Researcher: The target is an ArsR family transcriptional regulator from Pseudomonadota, and the binder is a nanobody.

Target sequence: MNNVIENPTLMANAEALRQNARDASQMLKAMSHPDRLMLLCQLADGAERSVSELEELTDLHQPSLSQQIGVLRREGLIEGRRDGKHMFYRVADARALAILQTLYEQFCGAP

Starting nanobody: EVQLVESGGGLVQPGGSLRLSCAASGFTFSDYYMGWFRQAPGQEREFVALISWDGGSTDYEDSAKGRFTISRDNAKNTVYLQMNSLKPEDTGVYFCAASYLRIRDAGMMGYWGQGTQVTVSS

In silico complex, binder last:
Amino acid sequence: MNNVIENPTLMANAEALRQNARDASQMLKAMSHPDRLMLLCQLADGAERSVSELEELTDLHQPSLSQQIGVLRREGLIEGRRDGKHMFYRVADARALAILQTLYEQFCGAP
Amino acid sequence: EVQLVESGGGLVQPGGSLRLSCAASGFTFSDYYMGWFRQAPGQEREFVALISWDGGSTDYEDSAKGRFTISRDNAKNTVYLQMNSLKPEDTGVYFCAASYLRIRDAGMMGYWGQGTQVTVSS
């Protein structure tokens, strides 16, 4: 049958699919570490939380806590807002929330 | 500062109706699922109803189906619970709550109101 390379529409679709897979893989890598996943779960309820609140909720301590927050922030999964001397974080990626929703359904409980 | 402020509770006879309101401020209301939970003395907060950010999807606990209606007005940053055919079992403090997630678990709600008392008694 026809070669994918010889069909411009199939080539364009294949290249778009490859780019989407790379983007998704990068997001999944950022989420896959147990500590980072726990941080995302503590923010998935929608409350903005400070570093000290995240330390209490996750039992992650410095410097590991800041390192993991840094990864999530650089990957765009969380964002920070300064309020006085404190930083507050929230989930910043709707796709990450959709993945967390699914993980919660599969691992933490059923409706 | 995030605030969820409930109103509309009161004393009502069995079979009566109440409409609860919850006014939200301090966050982007249209990004959140909104829900109602109820707590009787000595009990945990129990799920009552949930509505999606755009109002397109709702979920109810079994005893509320057909009697209660959750709705929202994103222009007014307000969520409502219309409660009809009230029963003594509906008595409790009703809390408004918000989450990014579509979840019935109270532990996964990020923001809570202070509650409004509903008492169904003859």

Where is the site?

Modeller: It spans the target's loop from Asp45 to Arg49, nearby helical residues including Ala44, a strand carrying Arg90 and Val91, and a helix bearing Leu97, Gln101, Tyr104 and Glu105. Numbering runs sequentially along each chain, not by an antibody scheme. All structures and binding changes here are computed, not measured.

Researcher: The binder's Tyr32, in CDR1, rests on target Gly46 and hydrogen-bonds to its backbone. How does Y32H affect the bound state?

Modeller: It is predicted to be greatly destabilised, so the start remains our baseline, the best design so far. The mutant has no reliable pose from which to read a cause.

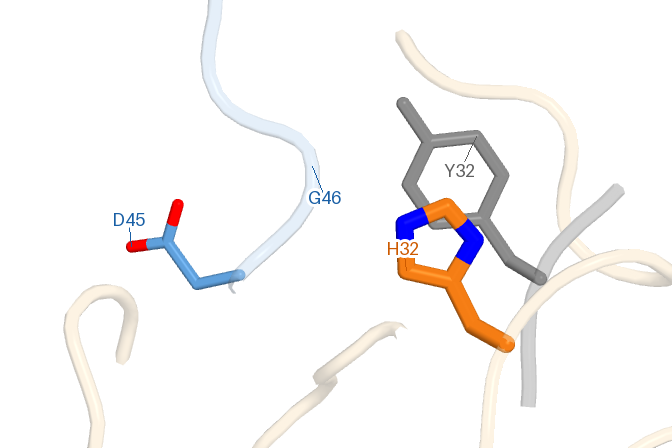
Y32H near target Asp45 and Gly46, with the old side chain gray, the new one orange and target residues blue. Only one of the repeated predictions is pictured each time, with dashes for its possible hydrogen bonds; only those that persist from model to model count as bonds in the text.

Researcher: The binder's Ser99, in CDR3, only grazes target Ala44 and Asp45. Is S99G beneficial for engagement?

Modeller: Yes, it is predicted to be beneficial, and becomes the baseline. Gly99 just brushes Asp45, but its neighbours shift: binder Leu101 trades target Ala44 for Leu97, binder Met108 gains Ala44, and binder Tyr100 loses a backbone hydrogen bond with Asp45. Glycine's flexibility may let CDR3 settle more comfortably.

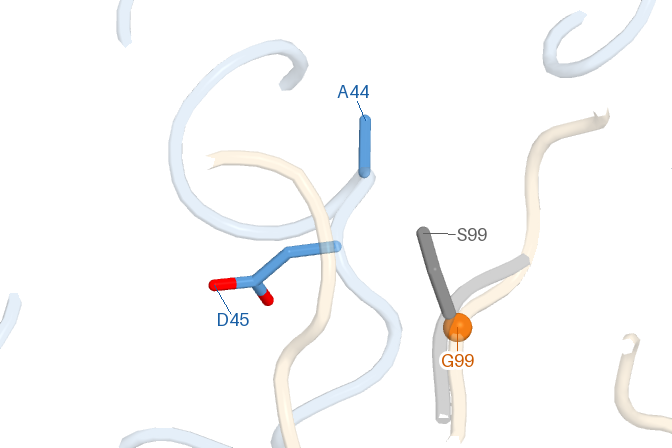
S99G beside target Ala44 and Asp45.

Researcher: In this baseline, binder Tyr32 still packs against and hydrogen-bonds to target Gly46. What is your verdict on Y32H here?

Modeller: Favourable; predicted binding goes up, and the substitution is kept. His32 makes the same contacts as tyrosine. Only position 99 separates this mutant from the earlier histidine mutant, so the smaller ring seems to depend on a loop arrangement that glycine allows.

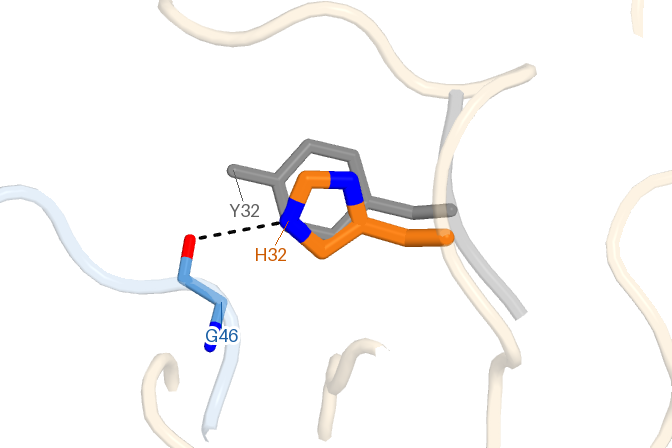
Y32H beside target Gly46.

Researcher: Binder Arg102, in CDR3, hydrogen-bonds through its backbone to target Gln101. How would you characterise the impact of R102P?

Modeller: The modelled complex is destabilised, so arginine stays. Pro102 leans on Gln101 but loses the hydrogen bond, plausibly because proline restricts the backbone and has no amide hydrogen to donate.

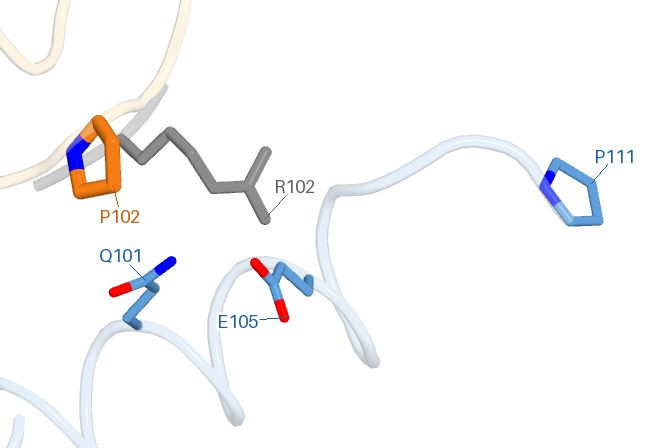
R102P with target Gln101, Glu105 and Pro111.

Researcher: Further along CDR3, Asp105 hydrogen-bonds to target Tyr104. Can D105L be regarded as beneficial?

Modeller: No, it is predicted to be severely detrimental and is dropped. No dependable pose emerges. Leucine's side chain cannot accept a hydrogen bond, which suggests that this spot needs a polar partner for the tyrosine.

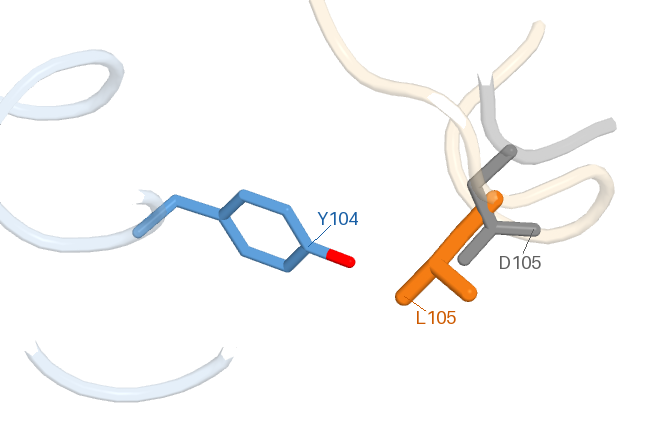
D105L beside target Tyr104.

Researcher: Also in CDR3, Ile103 lies against target Tyr104, while Met109 scarcely reaches target Asp45. What verdict would you give I103T with M109R?

Modeller: Favourable; computed binding rises, and both join the baseline. Thr103 keeps the packing on Tyr104 and adds a hydrogen bond to it, while Arg109 only skims Asp45. Binder Leu101 moves from target Leu97 to Tyr104, and binder Met108 gains Asp45. The new hydroxyl may help, as may a positive charge near an acidic loop, but this mutant cannot separate them.

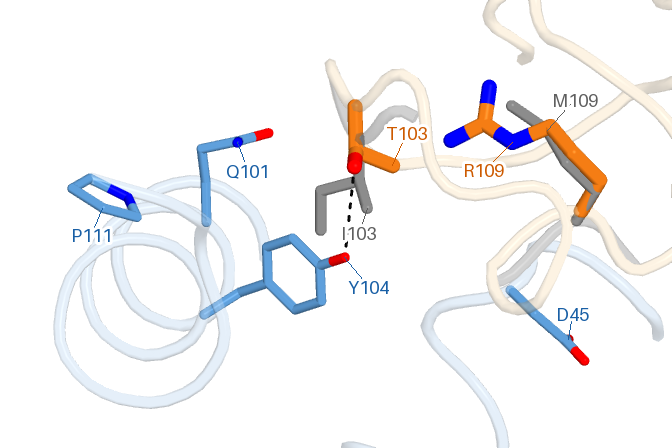
I103T and M109R with target Asp45, Gln101, Tyr104 and Pro111.

Researcher: Binder Tyr111, at the end of CDR3, covers target Gly46 and Ala47 and hydrogen-bonds to the backbone of target Glu48. What does Y111W do to the bound state?

Modeller: It destabilises it in the prediction, and the baseline stands. Trp111 still touches Ala47, but hydrogen-bonds to the Gly46 backbone instead of packing there, and the Glu48 bond is gone. The indole probably cannot place its donor where tyrosine's hydroxyl sits.

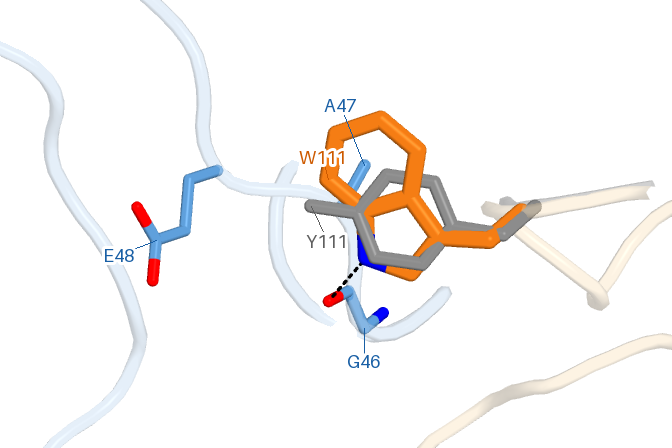
Y111W against target Gly46, Ala47 and Glu48.

Researcher: Would Y111H, replacing that same tyrosine on the target's loop, benefit engagement?

Modeller: No, it is expected to be detrimental, so tyrosine remains. His111 keeps the packing on target Gly46 and Ala47, yet also bonds to the backbone of Gly46 rather than Glu48. Both replacements therefore point to the reach to Glu48 as tyrosine's likely advantage.

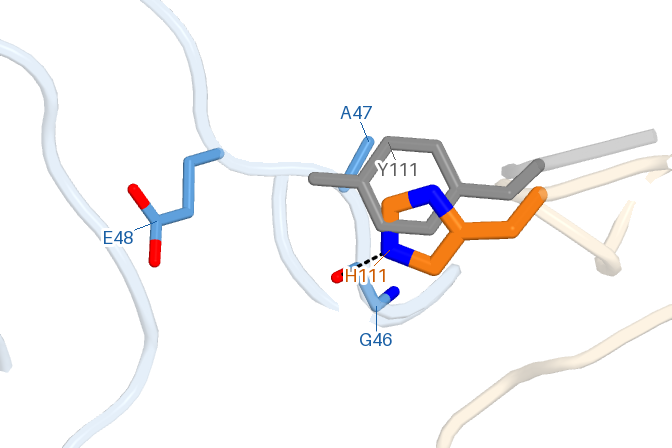
Y111H against target Gly46, Ala47 and Glu48.

Researcher: Binder Arg102 has its backbone bond to target Gln101, and binder Thr103 touches and hydrogen-bonds to target Tyr104. How do you judge R102Y with T103I?

Modeller: Very unfavourable; predicted binding falls sharply, and neither is kept. Tyr102 retains the backbone bond. Ile103 packs against Gln101 and Tyr104 without threonine's hydrogen bond, and packing on Tyr104 is lost by binder Leu101 but gained by binder Asp105. Removing the hydroxyl, the positive charge or both could be responsible.

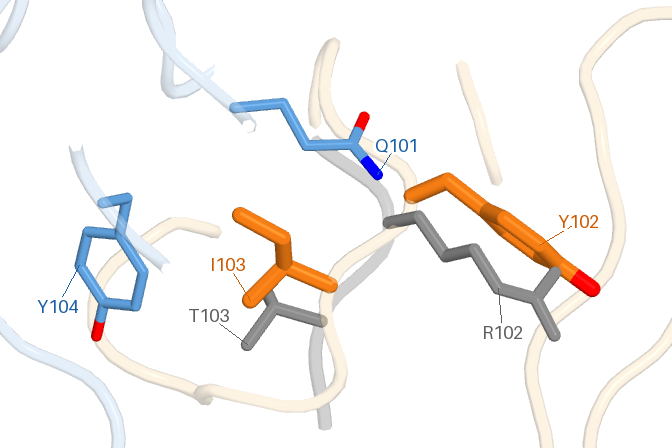
R102Y and T103I with target Gln101 and Tyr104.

Researcher: Binder Tyr100, in CDR3, nestles against target Ala44, Gly46 and Leu97. What is the impact of Y100W on the complex?

Modeller: It is strongly destabilised in the model, and Tyr100 stays. The mutant cannot be placed with confidence. Perhaps the broad double ring does not fit where the target's loop and helix meet.

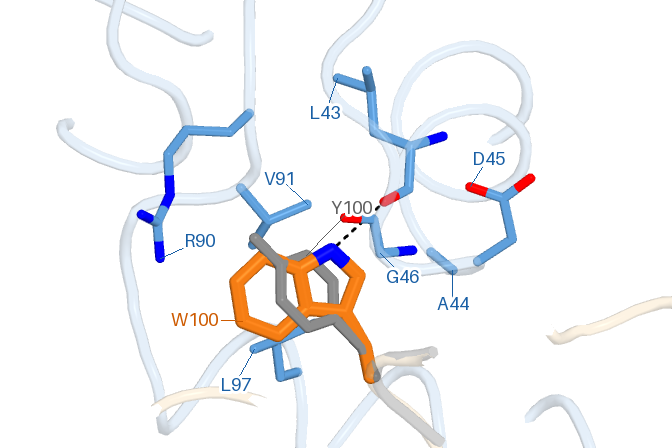
Y100W among target Leu43, Ala44, Asp45, Gly46, Arg90, Val91 and Leu97.

Researcher: In CDR3, Leu101 contacts target Ala44, Gln101 and Tyr104, and Met108 contacts target Ala44, Asp45 and Tyr104. Is L101N with M108F beneficial?

Modeller: No, the pair is predicted to be highly detrimental and is set aside. There is no trustworthy pose. Asparagine makes a hydrophobic contact polar, and phenylalanine puts a rigid ring in place of a pliable chain; either might spoil their shared patch.

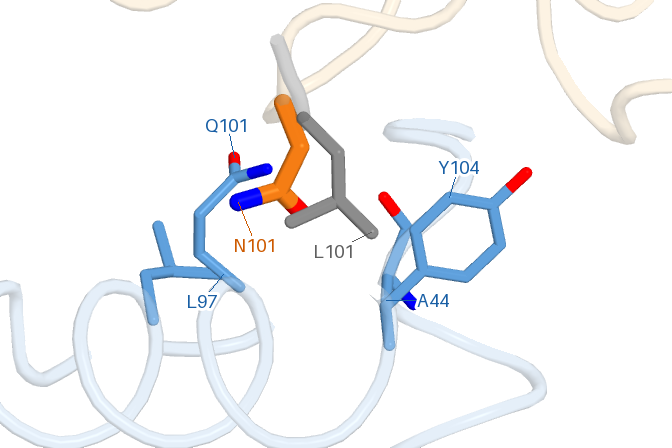
L101N, with the mutant laid onto the earlier design's pose, near target Ala44, Leu97, Gln101 and Tyr104.

Researcher: Binder Gly99 makes only glancing contact with target Asp45 and Gly46. What is the verdict on G99Y?

Modeller: Very unfavourable; modelled binding drops steeply, so glycine is retained. No convincing pose is found. A large ring here probably crowds the target's loop or distorts CDR3.

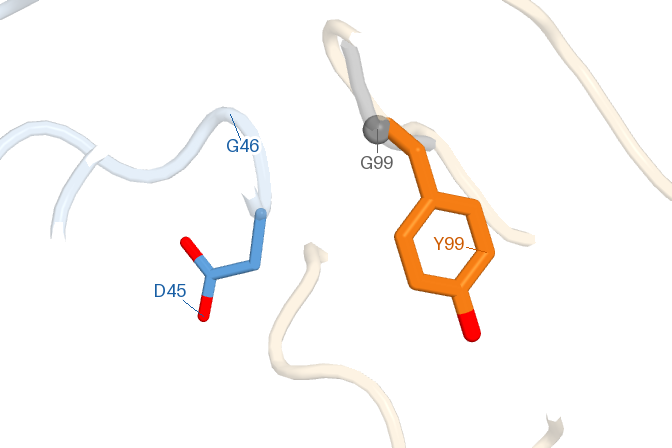
G99Y, laid onto the earlier design's pose, by target Asp45 and Gly46.

Researcher: Binder Tyr100 sits on target Ala44, Gly46 and Leu97, and binder Arg102 bonds to target Gln101. How does Y100R with R102Y affect the bound state?

Modeller: It is computed to be destabilised, and the baseline holds. Arg100 keeps Gly46 and Leu97 and hydrogen-bonds to the backbone of target Val91, but loses Ala44 and approaches target Arg90. Tyr102 preserves the backbone bond, while binder Thr103 loses its bond to target Tyr104. Repulsion between the arginines is a plausible cost, though neither substitution is seen alone.

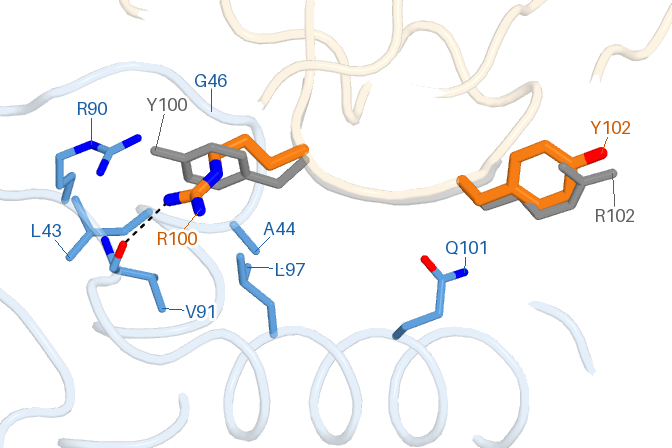
Y100R and R102Y with target Leu43, Ala44, Gly46, Arg90, Val91, Leu97 and Gln101.

Researcher: Back at binder Gly99, on the fringe of target Asp45 and Gly46, does G99H help engagement?

Modeller: No, it is predicted to do great harm and is discarded. Its pose is uncertain. With serine, tyrosine and histidine all behind glycine, the position seems to need minimal bulk or glycine's backbone freedom.

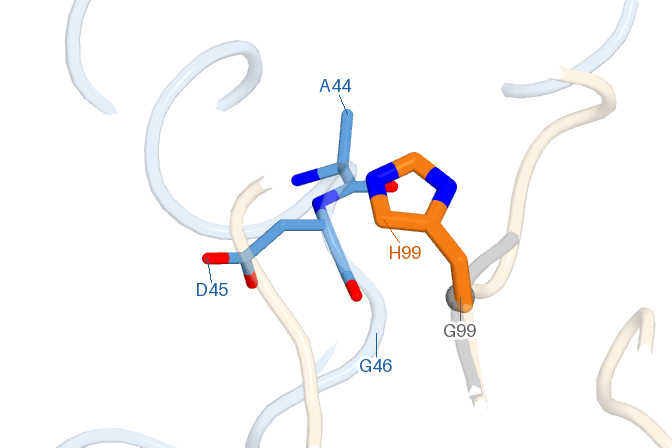
G99H, laid onto the earlier design's pose, by target Ala44, Asp45 and Gly46.

Researcher: Binder Leu101 fits against target Ala44, Gln101 and Tyr104. What verdict does L101F get?

Modeller: Unfavourable; expected binding goes down, and leucine stays. Phe101 keeps those partners and adds target Leu97 and Leu100, but binder Arg102 loses its backbone bond to Gln101. The ring may displace the adjoining backbone, costing more than the extra packing returns.

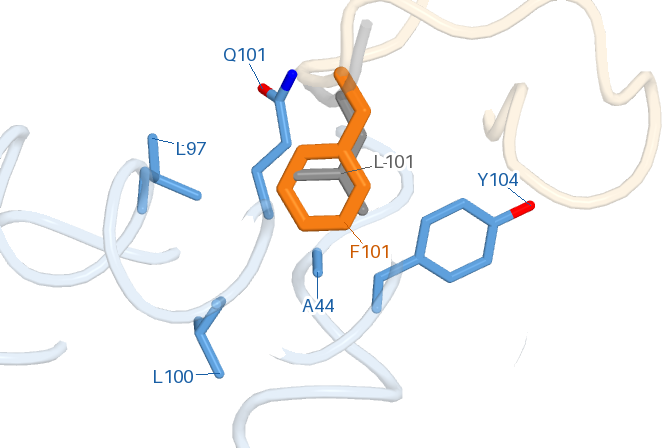
L101F among target Ala44, Leu97, Leu100, Gln101 and Tyr104.

Researcher: Binder His32 touches target Gly46 and bonds to its backbone. How would you characterise the reversal, H32Y?

Modeller: The predicted bound state is destabilised, so histidine remains. Tyr32 makes the same contacts, and binder Arg102 even gains packing on target Gln101 and a salt bridge with target Glu105. The contacts do not explain the result, but it matches the earlier preference for histidine alongside binder Gly99.

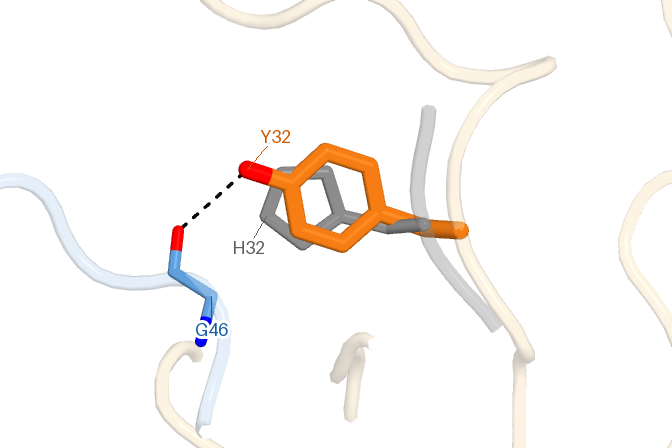
H32Y beside target Gly46.

Researcher: Binder Arg109 hardly meets target Asp45. Can R109I be considered beneficial?

Modeller: No, it is modelled as detrimental and is not adopted. Ile109 is just as peripheral, but binder Asp105 loses its bond to target Tyr104, and binder Met108 comes off target Ala44 and Asp45. Arginine may help position its neighbours, besides complementing the loop's negative charge.

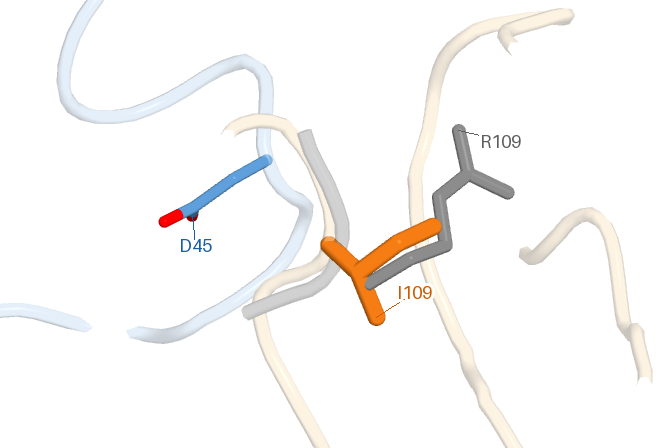
R109I near target Asp45.

Researcher: And your verdict on H32T, replacing the binder histidine that packs against and bonds to target Gly46?

Modeller: Very unfavourable; predicted binding is much lower, and the baseline is unchanged. Thr32 makes no lasting contact with the target. It is probably too short to span the gap that either ring can bridge.

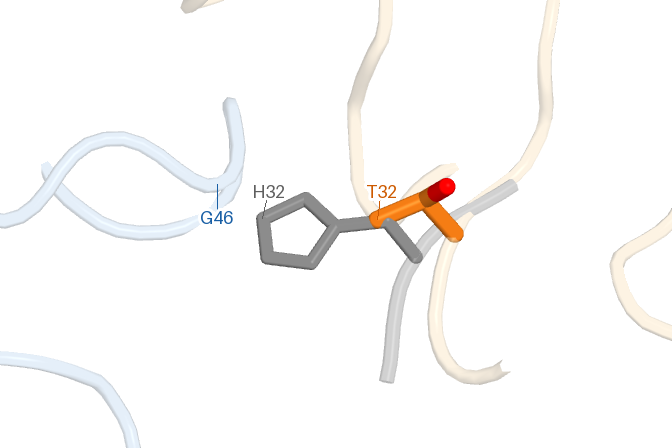
H32T near target Gly46.

Researcher: Binder Trp53, in CDR2, has no persistent contact with the target. What impact does W53P have on the bound state?

Modeller: It is predicted to be stabilised, and this mutant becomes the baseline. Pro53 has no steady contact either, so the interface offers no explanation. An indirect effect on loop shape is possible.

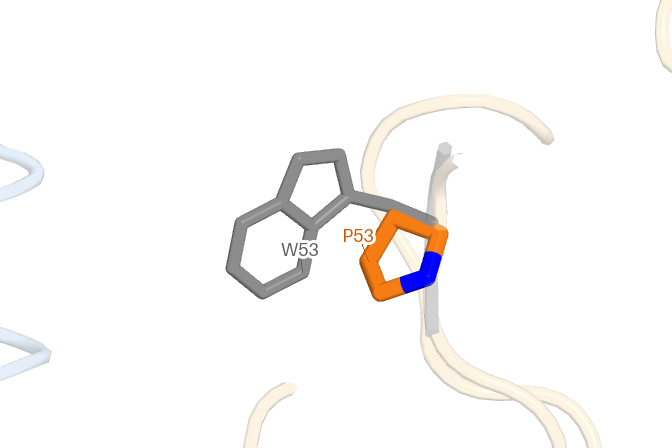
W53P, with no target residue close enough to be drawn.

Researcher: Which design is best overall?

Modeller: The one carrying Y32H, W53P, S99G, I103T and M109R. It is predicted to bind far better than the start, with a confidently modelled interface.

Its sequence: EVQLVESGGGLVQPGGSLRLSCAASGFTFSDHYMGWFRQAPGQEREFVALISPDGGSTDYEDSAKGRFTISRDNAKNTVYLQMNSLKPEDTGVYFCAAGYLRTRDAGMRGYWGQGTQVTVSS

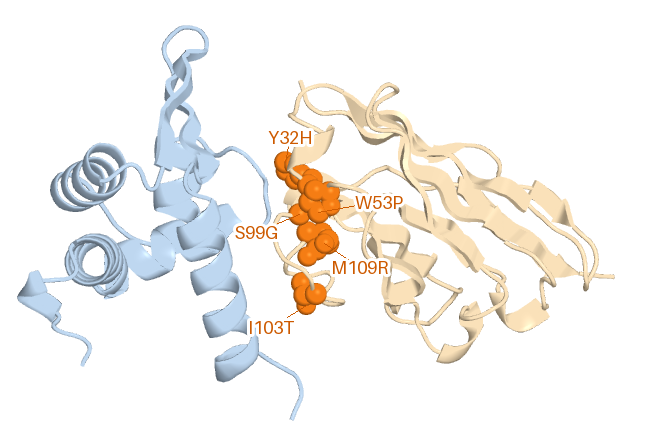
The whole final complex, with the target pale blue, the binder pale orange and side chains that differ from the start as orange spheres.

Researcher: What does this target want from a binder?

Modeller: The predictions favour a grip on both its loop and the neighbouring helix, mostly through CDR3. At the loop, they favour rings that also hydrogen-bond to the target's backbone: binder His32 to Gly46, provided binder position 99 is glycine, and binder Tyr111 to Glu48. Binder Gly110 pairs backbone to backbone with target Asp45.

Between loop and helix, they favour closely sized hydrophobic side chains. Binder Tyr100 lies on target Ala44, Gly46, Val91 and Leu97, while binder Leu101 and Met108 bridge target Ala44 and Tyr104. Along the helix, they favour polar partners: binder Thr103 and Asp105 bond to Tyr104, and binder Arg102 makes a backbone bond to target Gln101 and, in the final design, a salt bridge with target Glu105. The binder's Gly99, Arg109 and Pro53 are preferred despite little or no direct contact.

On the binder, the predictions argue against bulk at 99, larger aromatics at 100 and 101, proline at 102, leucine at 105, isoleucine at 109, a short side chain at 32, and rings at 111 that miss target Glu48. Positive charge near target Arg90 is also suspect, though that evidence comes from a double mutant.